# Minibinder variants against a flagellin N-methylase

The starting design is a 63-residue minibinder whose three helices flank a short strand, laid alongside a strand of the target, flagellin N-methylase from Desulfovibrionaceae.

Target sequence, possibly a single domain: MNTGLGGPEVCARCAALTGSCCKLAPGHEEACFPLSEMEMDRIRDFTGAQGWFAQEANSEAFLSHMTRLFPGEEECVRMIFHPRKHHFRLATRRDGTCGLLGEDGCTLPEEVRPYYCRLFPLWYSRGRLQALAGMCLAVRESAGRARLLHSVHLSMERSRDLFARLRLAWGLPPEPGLPNVTLRLQRNPI

Starting design: MTVEEFIMYLIVDVEDNPNSPMSPEEEKEENREKIRQIDIWLADPDLPEKNRTILLDVKRLLQ

Modelled complex:
């Protein structure tokens, strides 16, 4: 969520009410999207610190969550997230609030944020760009689908690009309808 | 499945895609099924008010 200076107005209102996308329910940490090594490196490089991450078991609840987000790719998901191993997520305070959330919203500049955070509430699946309606005030109050993209400062093109980068960061195969991207060219992108 | 789990994965389409594998009629039927499930939960008098608000908003979007 982009609640910093110049971020979407609806996200600032949401943060004041529930903080839903920057706040995990305590005890339901499996719902937090995992961080790739590249994303963690960017956060460490920007902040100069390592305390922003928590290690989490690849529990059955986590694996179920991930397979719902990547339908038809269960084998890839279980290869990347082996059940006897762990993943990393953004660390949260005791009340579930992301540790990187400050008074004026996320303390990370947009280009440093995890791909999932930059994309939320959008998701790409089965050749369609979709929105996770239950967790996002912008989706719930939108007057129409085109207005949703504007309200969260995204476009079809940018969203598809970010999804392609998210998939590549995890080593998932290319998906039809998404652009070809490389992450190795991402040193200090604009 | 719980209502919280349903809400977590509740999706709506953002824009029509002419290359979508799903026809507009199939999308409408998918939405009708979602609305049916939403109405079942809305009929529960013990449904928490925050979930009720969310489901009503999404039902509007699916119509």
């Amino acid at each position: 969520m982009n609640t910093g200076l110049g971020g979407p107005e609806v996200c600032a209102r949401c943060a004041a009410l529930t903080g839903s996308c920057c706040k995990l329910a305590p005890g339901h940490e499996e719902a937090c999207f995992p961080l790739s090594e590249m994303e963690m490196d960017r956060i460490r490089d920007f902040t100069g610190a390592q305390g922003w991450f928590a290690q989490e078991a690849n529990s059955e609840a986590f694996l179920s969550h991930m397979t719902r987000l990547f339908p038809g790719e269960e084998e890839c998901v279980r290869m990347i997230f082996h059940p006897r191993k762990h993943h990393f997520r953004l660390a949260t305070r005791r009340d579930g609030t992301c540790g990187l959330l400050g008074e004026d919203g996320c303390t990370l500049p947009e280009e440093v944020r995890p791909y999932y955070c930059r994309l939320f509430p959008l998701w790409y699946s089965r050749g369609r760009l979709q929105a996770l309606a239950g967790m996002c005030l912008a989706v719930r109050e939108s007057a129409g689908r085109a207005r949703l993209l504007h309200s969260v400062h995204l476009s079809m093109e940018r969203s598809r690009d970010l999804f392609a980068r998210l998939r590549l960061a995890w080593g998932l195969p290319p998906e039809p309808g998404l652009p070809n991207v490389t992450l190795r060219l991402q040193r200090n992108p604009i | 499945m719980t209502v919280e789990e349903f809400i977590m994965y509740l999706i709506v389409d953002v824009e029509d895609n002419p290359n979508s594998p799903m026809s507009p009629e199939e999308e409408k039927e998918e939405n009708r099924e979602k609305i049916r499930q939403i109405d079942i939960w809305l009929a529960d008098p013990d449904l928490p008010e925050k979930n009720r608000t969310i489901l009503l908003d999404v039902k509007r979007l699916l119509q």

Binder Leu10, Val12 and Val14 form backbone hydrogen bonds with target Ala133, Ala131 and Leu129. Binder helix 1 meets target His65 and Arg68, helix 2 reaches Arg128, and helix 3 rests against Arg140. Every structure and binding effect here is computed, not measured. Each design is made from the baseline, the best design so far, and compared with it.

## Helix 3 and the loop after the strand

With D57I, predicted affinity falls. Binder Asp57, in helix 3, forms a salt bridge with target Arg140. Isoleucine still touches the arginine but cannot pair with its charge, which probably explains the loss. Binder Leu61 also leaves target Val139.

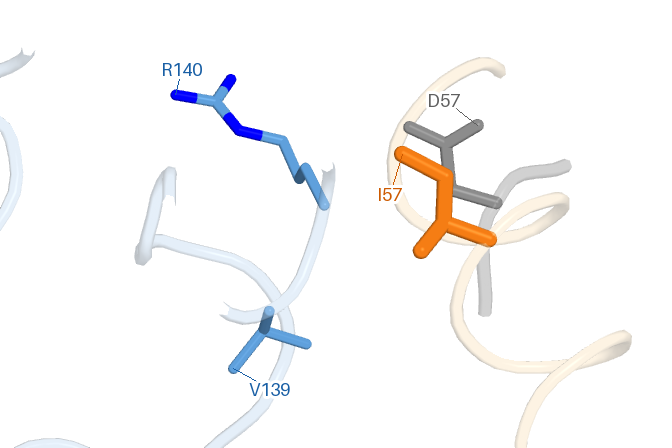
D57I beside target Val139 and Arg140, with the old side chain gray, the new one orange and target residues blue. The close-ups each come from a single predicted structure, whose polar contacts are dashed; the description keeps to bonds found in a majority of the models.

V58R is predicted to destabilize the complex severely. Binder Val58 rests on target Ala133, a small nonpolar surface that may poorly suit a long, charged side chain. The variant cannot be placed reliably, so its contacts are unknown.

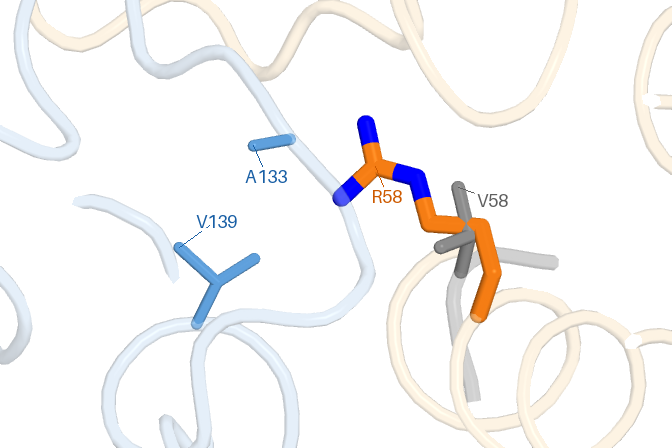
V58R with target Ala133 and Val139.

The modelled interface deteriorates with N17Y/I54F. In the baseline, binder Asn17 hydrogen-bonds from the loop to the backbone of target Gly127, while Ile54 in helix 3 covers target Gly134 and Arg140. Either aromatic ring might be too bulky, but the new pose is too uncertain to tell.

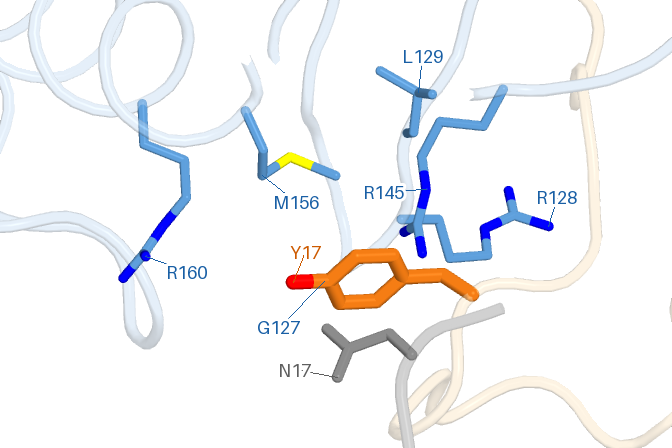
N17Y with target Gly127, Arg128 and Leu129.

For I7V/E15R, predicted affinity falls. Binder Val7 keeps helix 1 against target Gly134 and adds Met135. Binder Arg15 gives up glutamate's contacts with target Leu149 and Met156 and only grazes Arg145, whose like charge may repel it. Binder Tyr9 also loses its hydrogen bond to target His65.

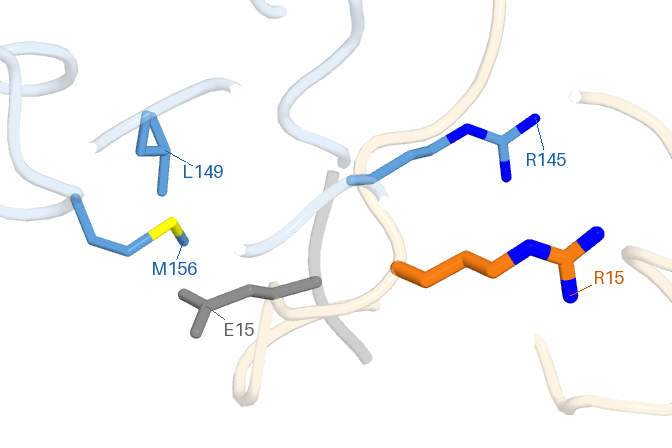
E15R with target Arg145, Leu149 and Met156.

## Helix 1 and the loop before helix 2

Y9T/P21T improves the modelled interface and becomes the baseline. Binder Thr9 exchanges tyrosine's hydrogen bond to target His65 for one to Arg68, and adds contact with Leu69. Binder Pro21 only skims the target, whereas Thr21 forms a backbone hydrogen bond with target Arg126. Removing proline frees a backbone NH and loosens the loop, which may help, though either edit could supply the gain.

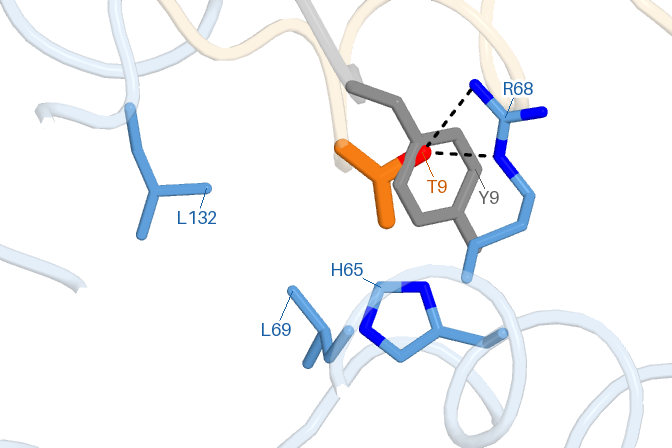
Y9T with target His65, Arg68, Leu69 and Leu132.

Predicted affinity falls sharply with T21Q. Binder Gln21 makes no lasting contact, and the backbone bond to target Arg126 disappears, as does the bond from binder Thr9 to target Arg68. Threonine's short, branched side chain may hold the loop in a shape that glutamine does not.

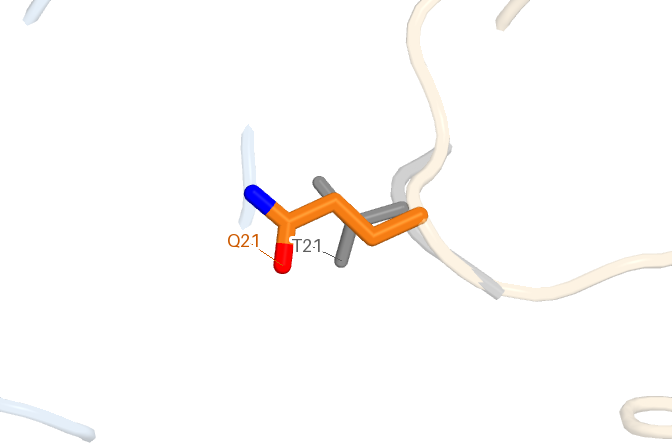
T21Q, with the old binder laid onto the new pose and no target residue near enough to draw.

Under M8R, the modelled interface deteriorates markedly. Binder Met8, in helix 1, lies among target His28, Ala31 and Met135, and arginine retains only His28. This partly nonpolar patch seems to prefer a flexible hydrophobic side chain to a charged one.

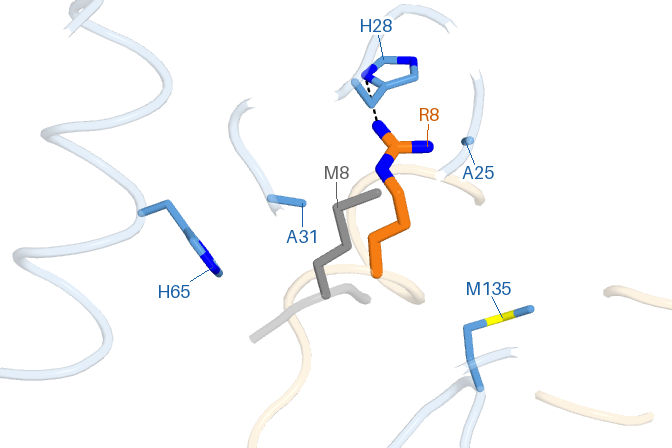
M8R with target His28, Ala31 and Met135.

## The paired strand and its surroundings

D13E/V14I/S20L is predicted to destabilize the complex greatly. In the baseline, binder Asp13 forms a salt bridge with target Arg128, binder Ser20 touches the same arginine, and binder Val14 nestles among target Leu129, Gln130, Ala131, Arg145 and Leu148. All three replacements are larger, so crowding is plausible, but no dependable pose confirms it.

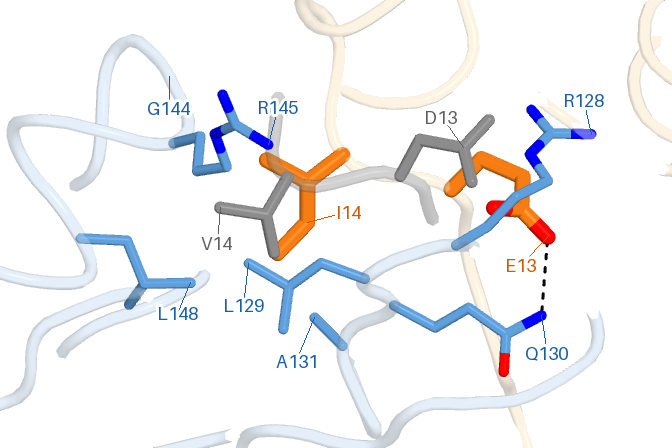
V14I and D13E with target Arg128 through Ala131, Arg145 and Leu148.

With V12M/D13E, predicted affinity falls steeply. Binder Met12 keeps the backbone bond to target Ala131, but its side chain meets Ala131 and Leu148 instead of Ala133. Binder Glu13 touches target Arg128 without the salt bridge. Glutamate's extra carbon may misplace the charge, although neither edit is tested alone.

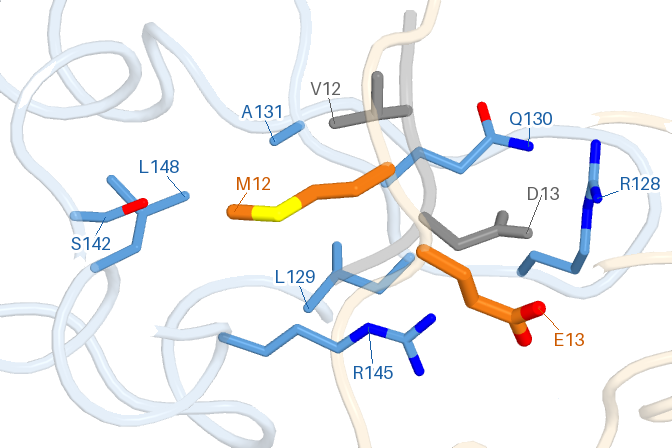
V12M and D13E with target Arg128, Ala131, Arg145 and Leu148.

N17V/I54A makes the modelled interface deteriorate badly. Valine lacks the amide of binder Asn17, which in this baseline bonds to the backbone of target Leu129. Alanine offers less surface than binder Ile54 to target Gly134 and Arg140. Either loss could matter, but the variant's placement is unresolved.

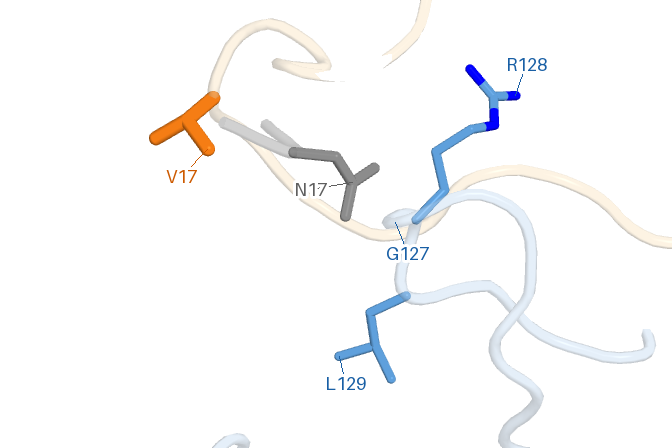
N17V laid onto the earlier design's pose, with target Gly127, Arg128 and Leu129.

Predicted affinity rises with I11L, which is carried forward. On the binder strand, Ile11 touches target Gln130 and Leu132. Leucine keeps both and adds Trp123 and Ala131. Branching farther from the backbone apparently lets the same nonpolar volume fit this surface more fully.

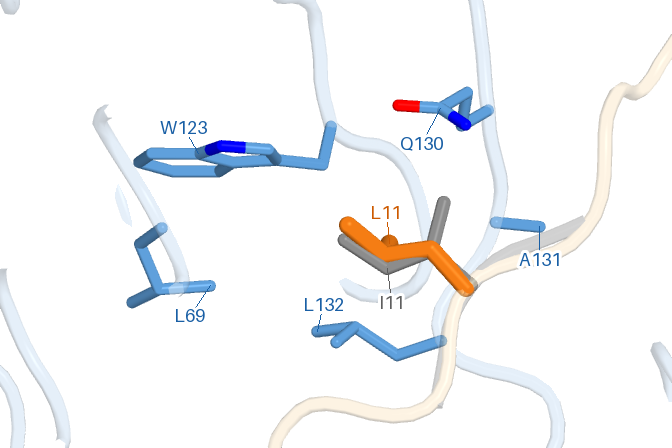
I11L with target Trp123, Gln130, Ala131 and Leu132.

I40E leaves predicted affinity about level, and the baseline stands. Binder position 40, in helix 2, has no persistent target contact with either side chain, which probably explains why the added charge matters so little.

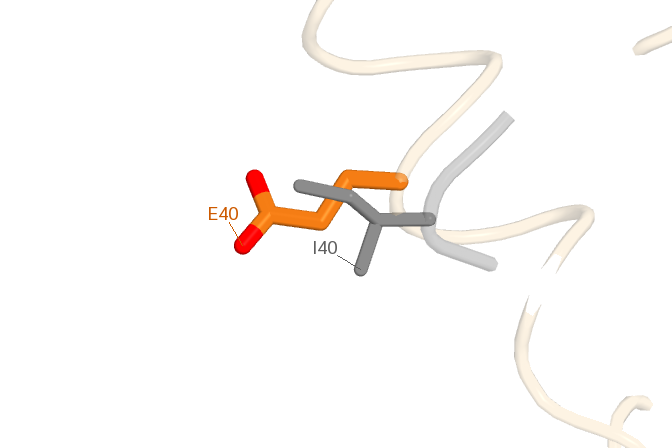
I40E, with no target residue near enough to draw.

I7K/V14D is predicted to destabilize the complex strongly. Charges replace binder Ile7, against target Gly134, and binder Val14, against a patch including target Leu129 and Leu148. Burying either charge would probably be costly, though the variant yields no trustworthy pose.

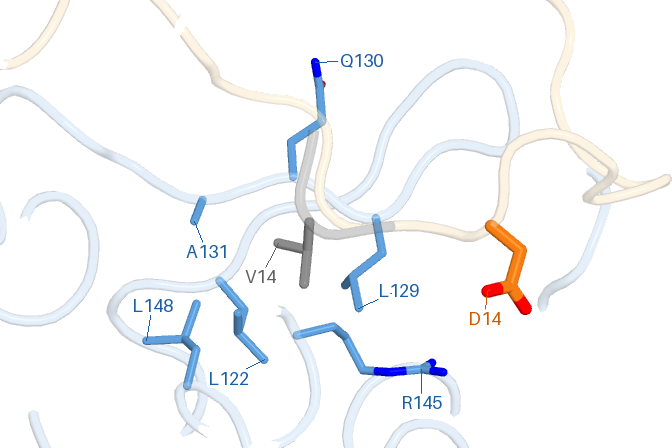
V14D laid onto the earlier design's pose, with target Leu129, Ala131, Arg145 and Leu148.

The modelled interface deteriorates sharply with E4K/I7V/L10Y. Binder Lys4 gains a hydrogen bond to target His28 and a salt bridge with target Glu30, and binder Tyr10 keeps the backbone bond to target Ala133. However, binder Val7 only brushes target Gly134, and binder Thr9 loses its bond to target Arg68. These losses may outweigh the new polar contacts.

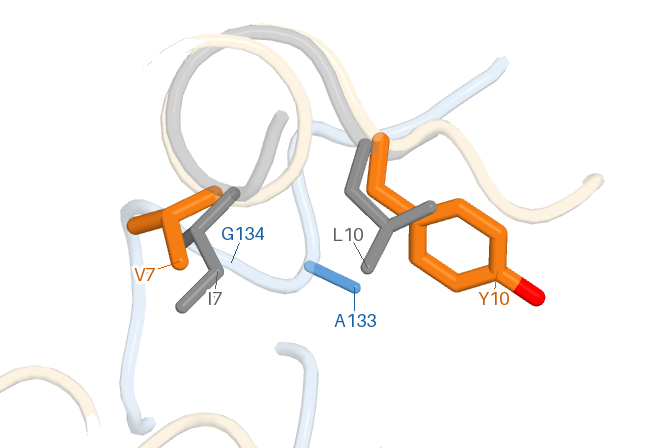
L10Y and I7V with target Ala133 and Gly134.

V14M/M22A/V58H brings a large fall in predicted affinity. Binder Met14 loses the backbone bond to target Leu129, and shortening binder Met22 largely removes its contacts with target Arg126 and Arg128. Binder His58 gains a bond to the backbone of target Gly134. Weaker anchoring of the strand and loop is plausible, but the edits cannot be separated.

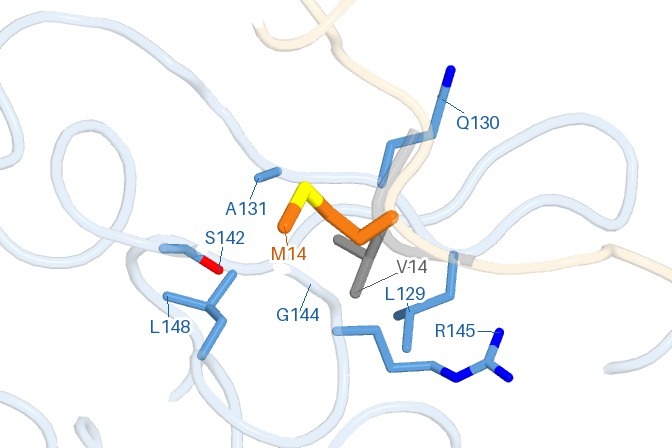
V14M with target Leu129, Gln130, Ala131, Arg145 and Leu148.

## The flanking loops and helices

L10V/N17H/E27I is predicted to stabilize the complex, and all three edits join the baseline. Binder Val10 preserves the backbone bond to target Ala133, while His17 gives up asparagine's contacts with target Arg128 and Leu129. In binder helix 2, Ile27 settles against target Arg128, which glutamate hardly reaches. That packing may help, but its share is unknown.

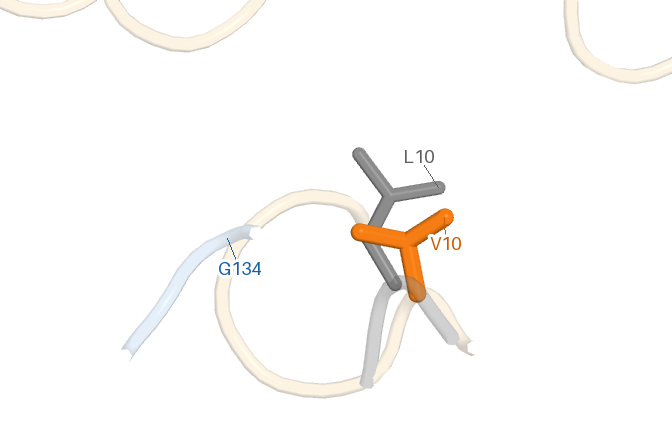
L10V with target Gly134.

With N19G/K50E, the modelled interface fares about the same, and neither edit is kept. Glycine drops the loop contacts of binder Asn19 with target Pro176 and Gly177, and binder Glu50 in helix 3 loses lysine's faint touch on target Thr18. These contacts appear to contribute little.

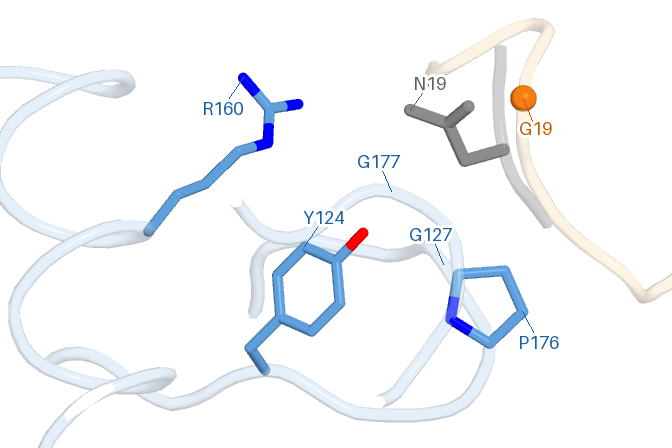
N19G with target Gly127, Pro176 and Gly177.

For E5W/V10F, predicted affinity falls heavily. Binder Glu5 scarcely meets the target, whereas Trp5 spreads over target His28, Glu30, Ala31, Ala61 and His65. Binder Phe10 keeps its backbone bond to target Ala133, but binder Thr9 loses target Arg68 and Leu69. The added bulk may shift helix 1 off its previous footing.

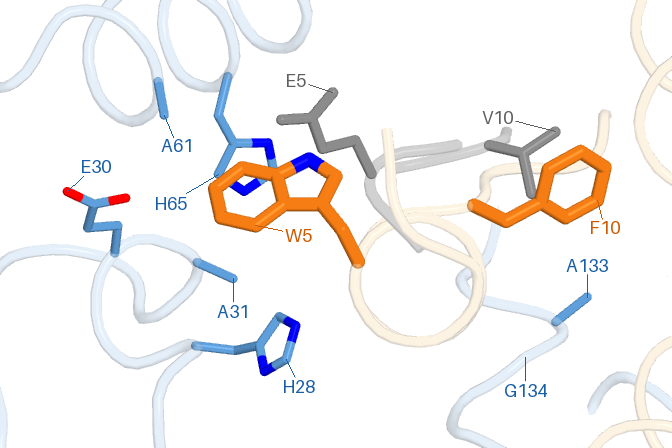
E5W and V10F with target His28, Glu30, Ala31, His65 and Ala133.

## The whole interface

The best design carries Y9T/L10V/I11L/N17H/P21T/E27I, and its modelled interface improves greatly on that of the start.

Final sequence: MTVEEFIMTVLVDVEDHPNSTMSPEEIKEENREKIRQIDIWLADPDLPEKNRTILLDVKRLLQ

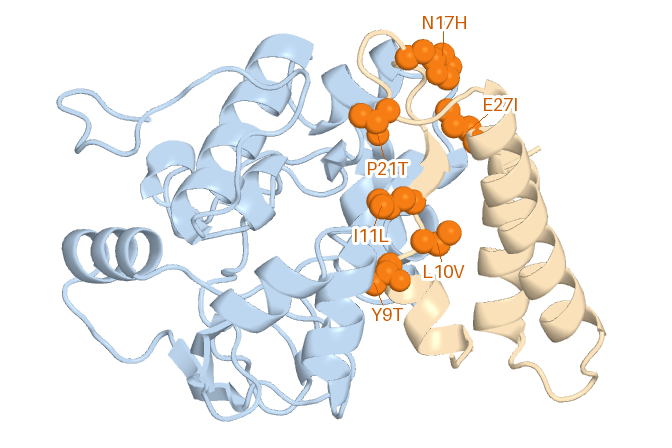
The final complex, with the target pale blue, the binder pale orange and side chains that differ from the start as orange spheres.

The predictions favor a binder whose backbone pairs with the target from Leu129 to Ala133. Along that stretch, they favor binder Leu11 reaching target Trp123, and Asp13 pairing with target Arg128. Compact valines occupy binder positions 10, 12 and 14, although the evidence for these and for Asp13 comes from combined edits.

In helix 1, the preferred binder residues are hydrophobic Met8 against target Ala31 and Met135, and small, polar Thr9 at target Arg68. Binder Thr21 ties the loop to target Arg126, with nonpolar Met22 and Ile27 against target Arg128. In helix 3, the predictions favor acidic Asp57 at target Arg140 and small, nonpolar Val58 on target Ala133, with Ile54 retained nearby.

They disfavor charge at binder positions 8 and 58, glutamine at 21 and loss of the acid at 57. Less certainly, they also disfavor bulk or charge at 14 and large aromatics at 5 and 10, even where these add contacts.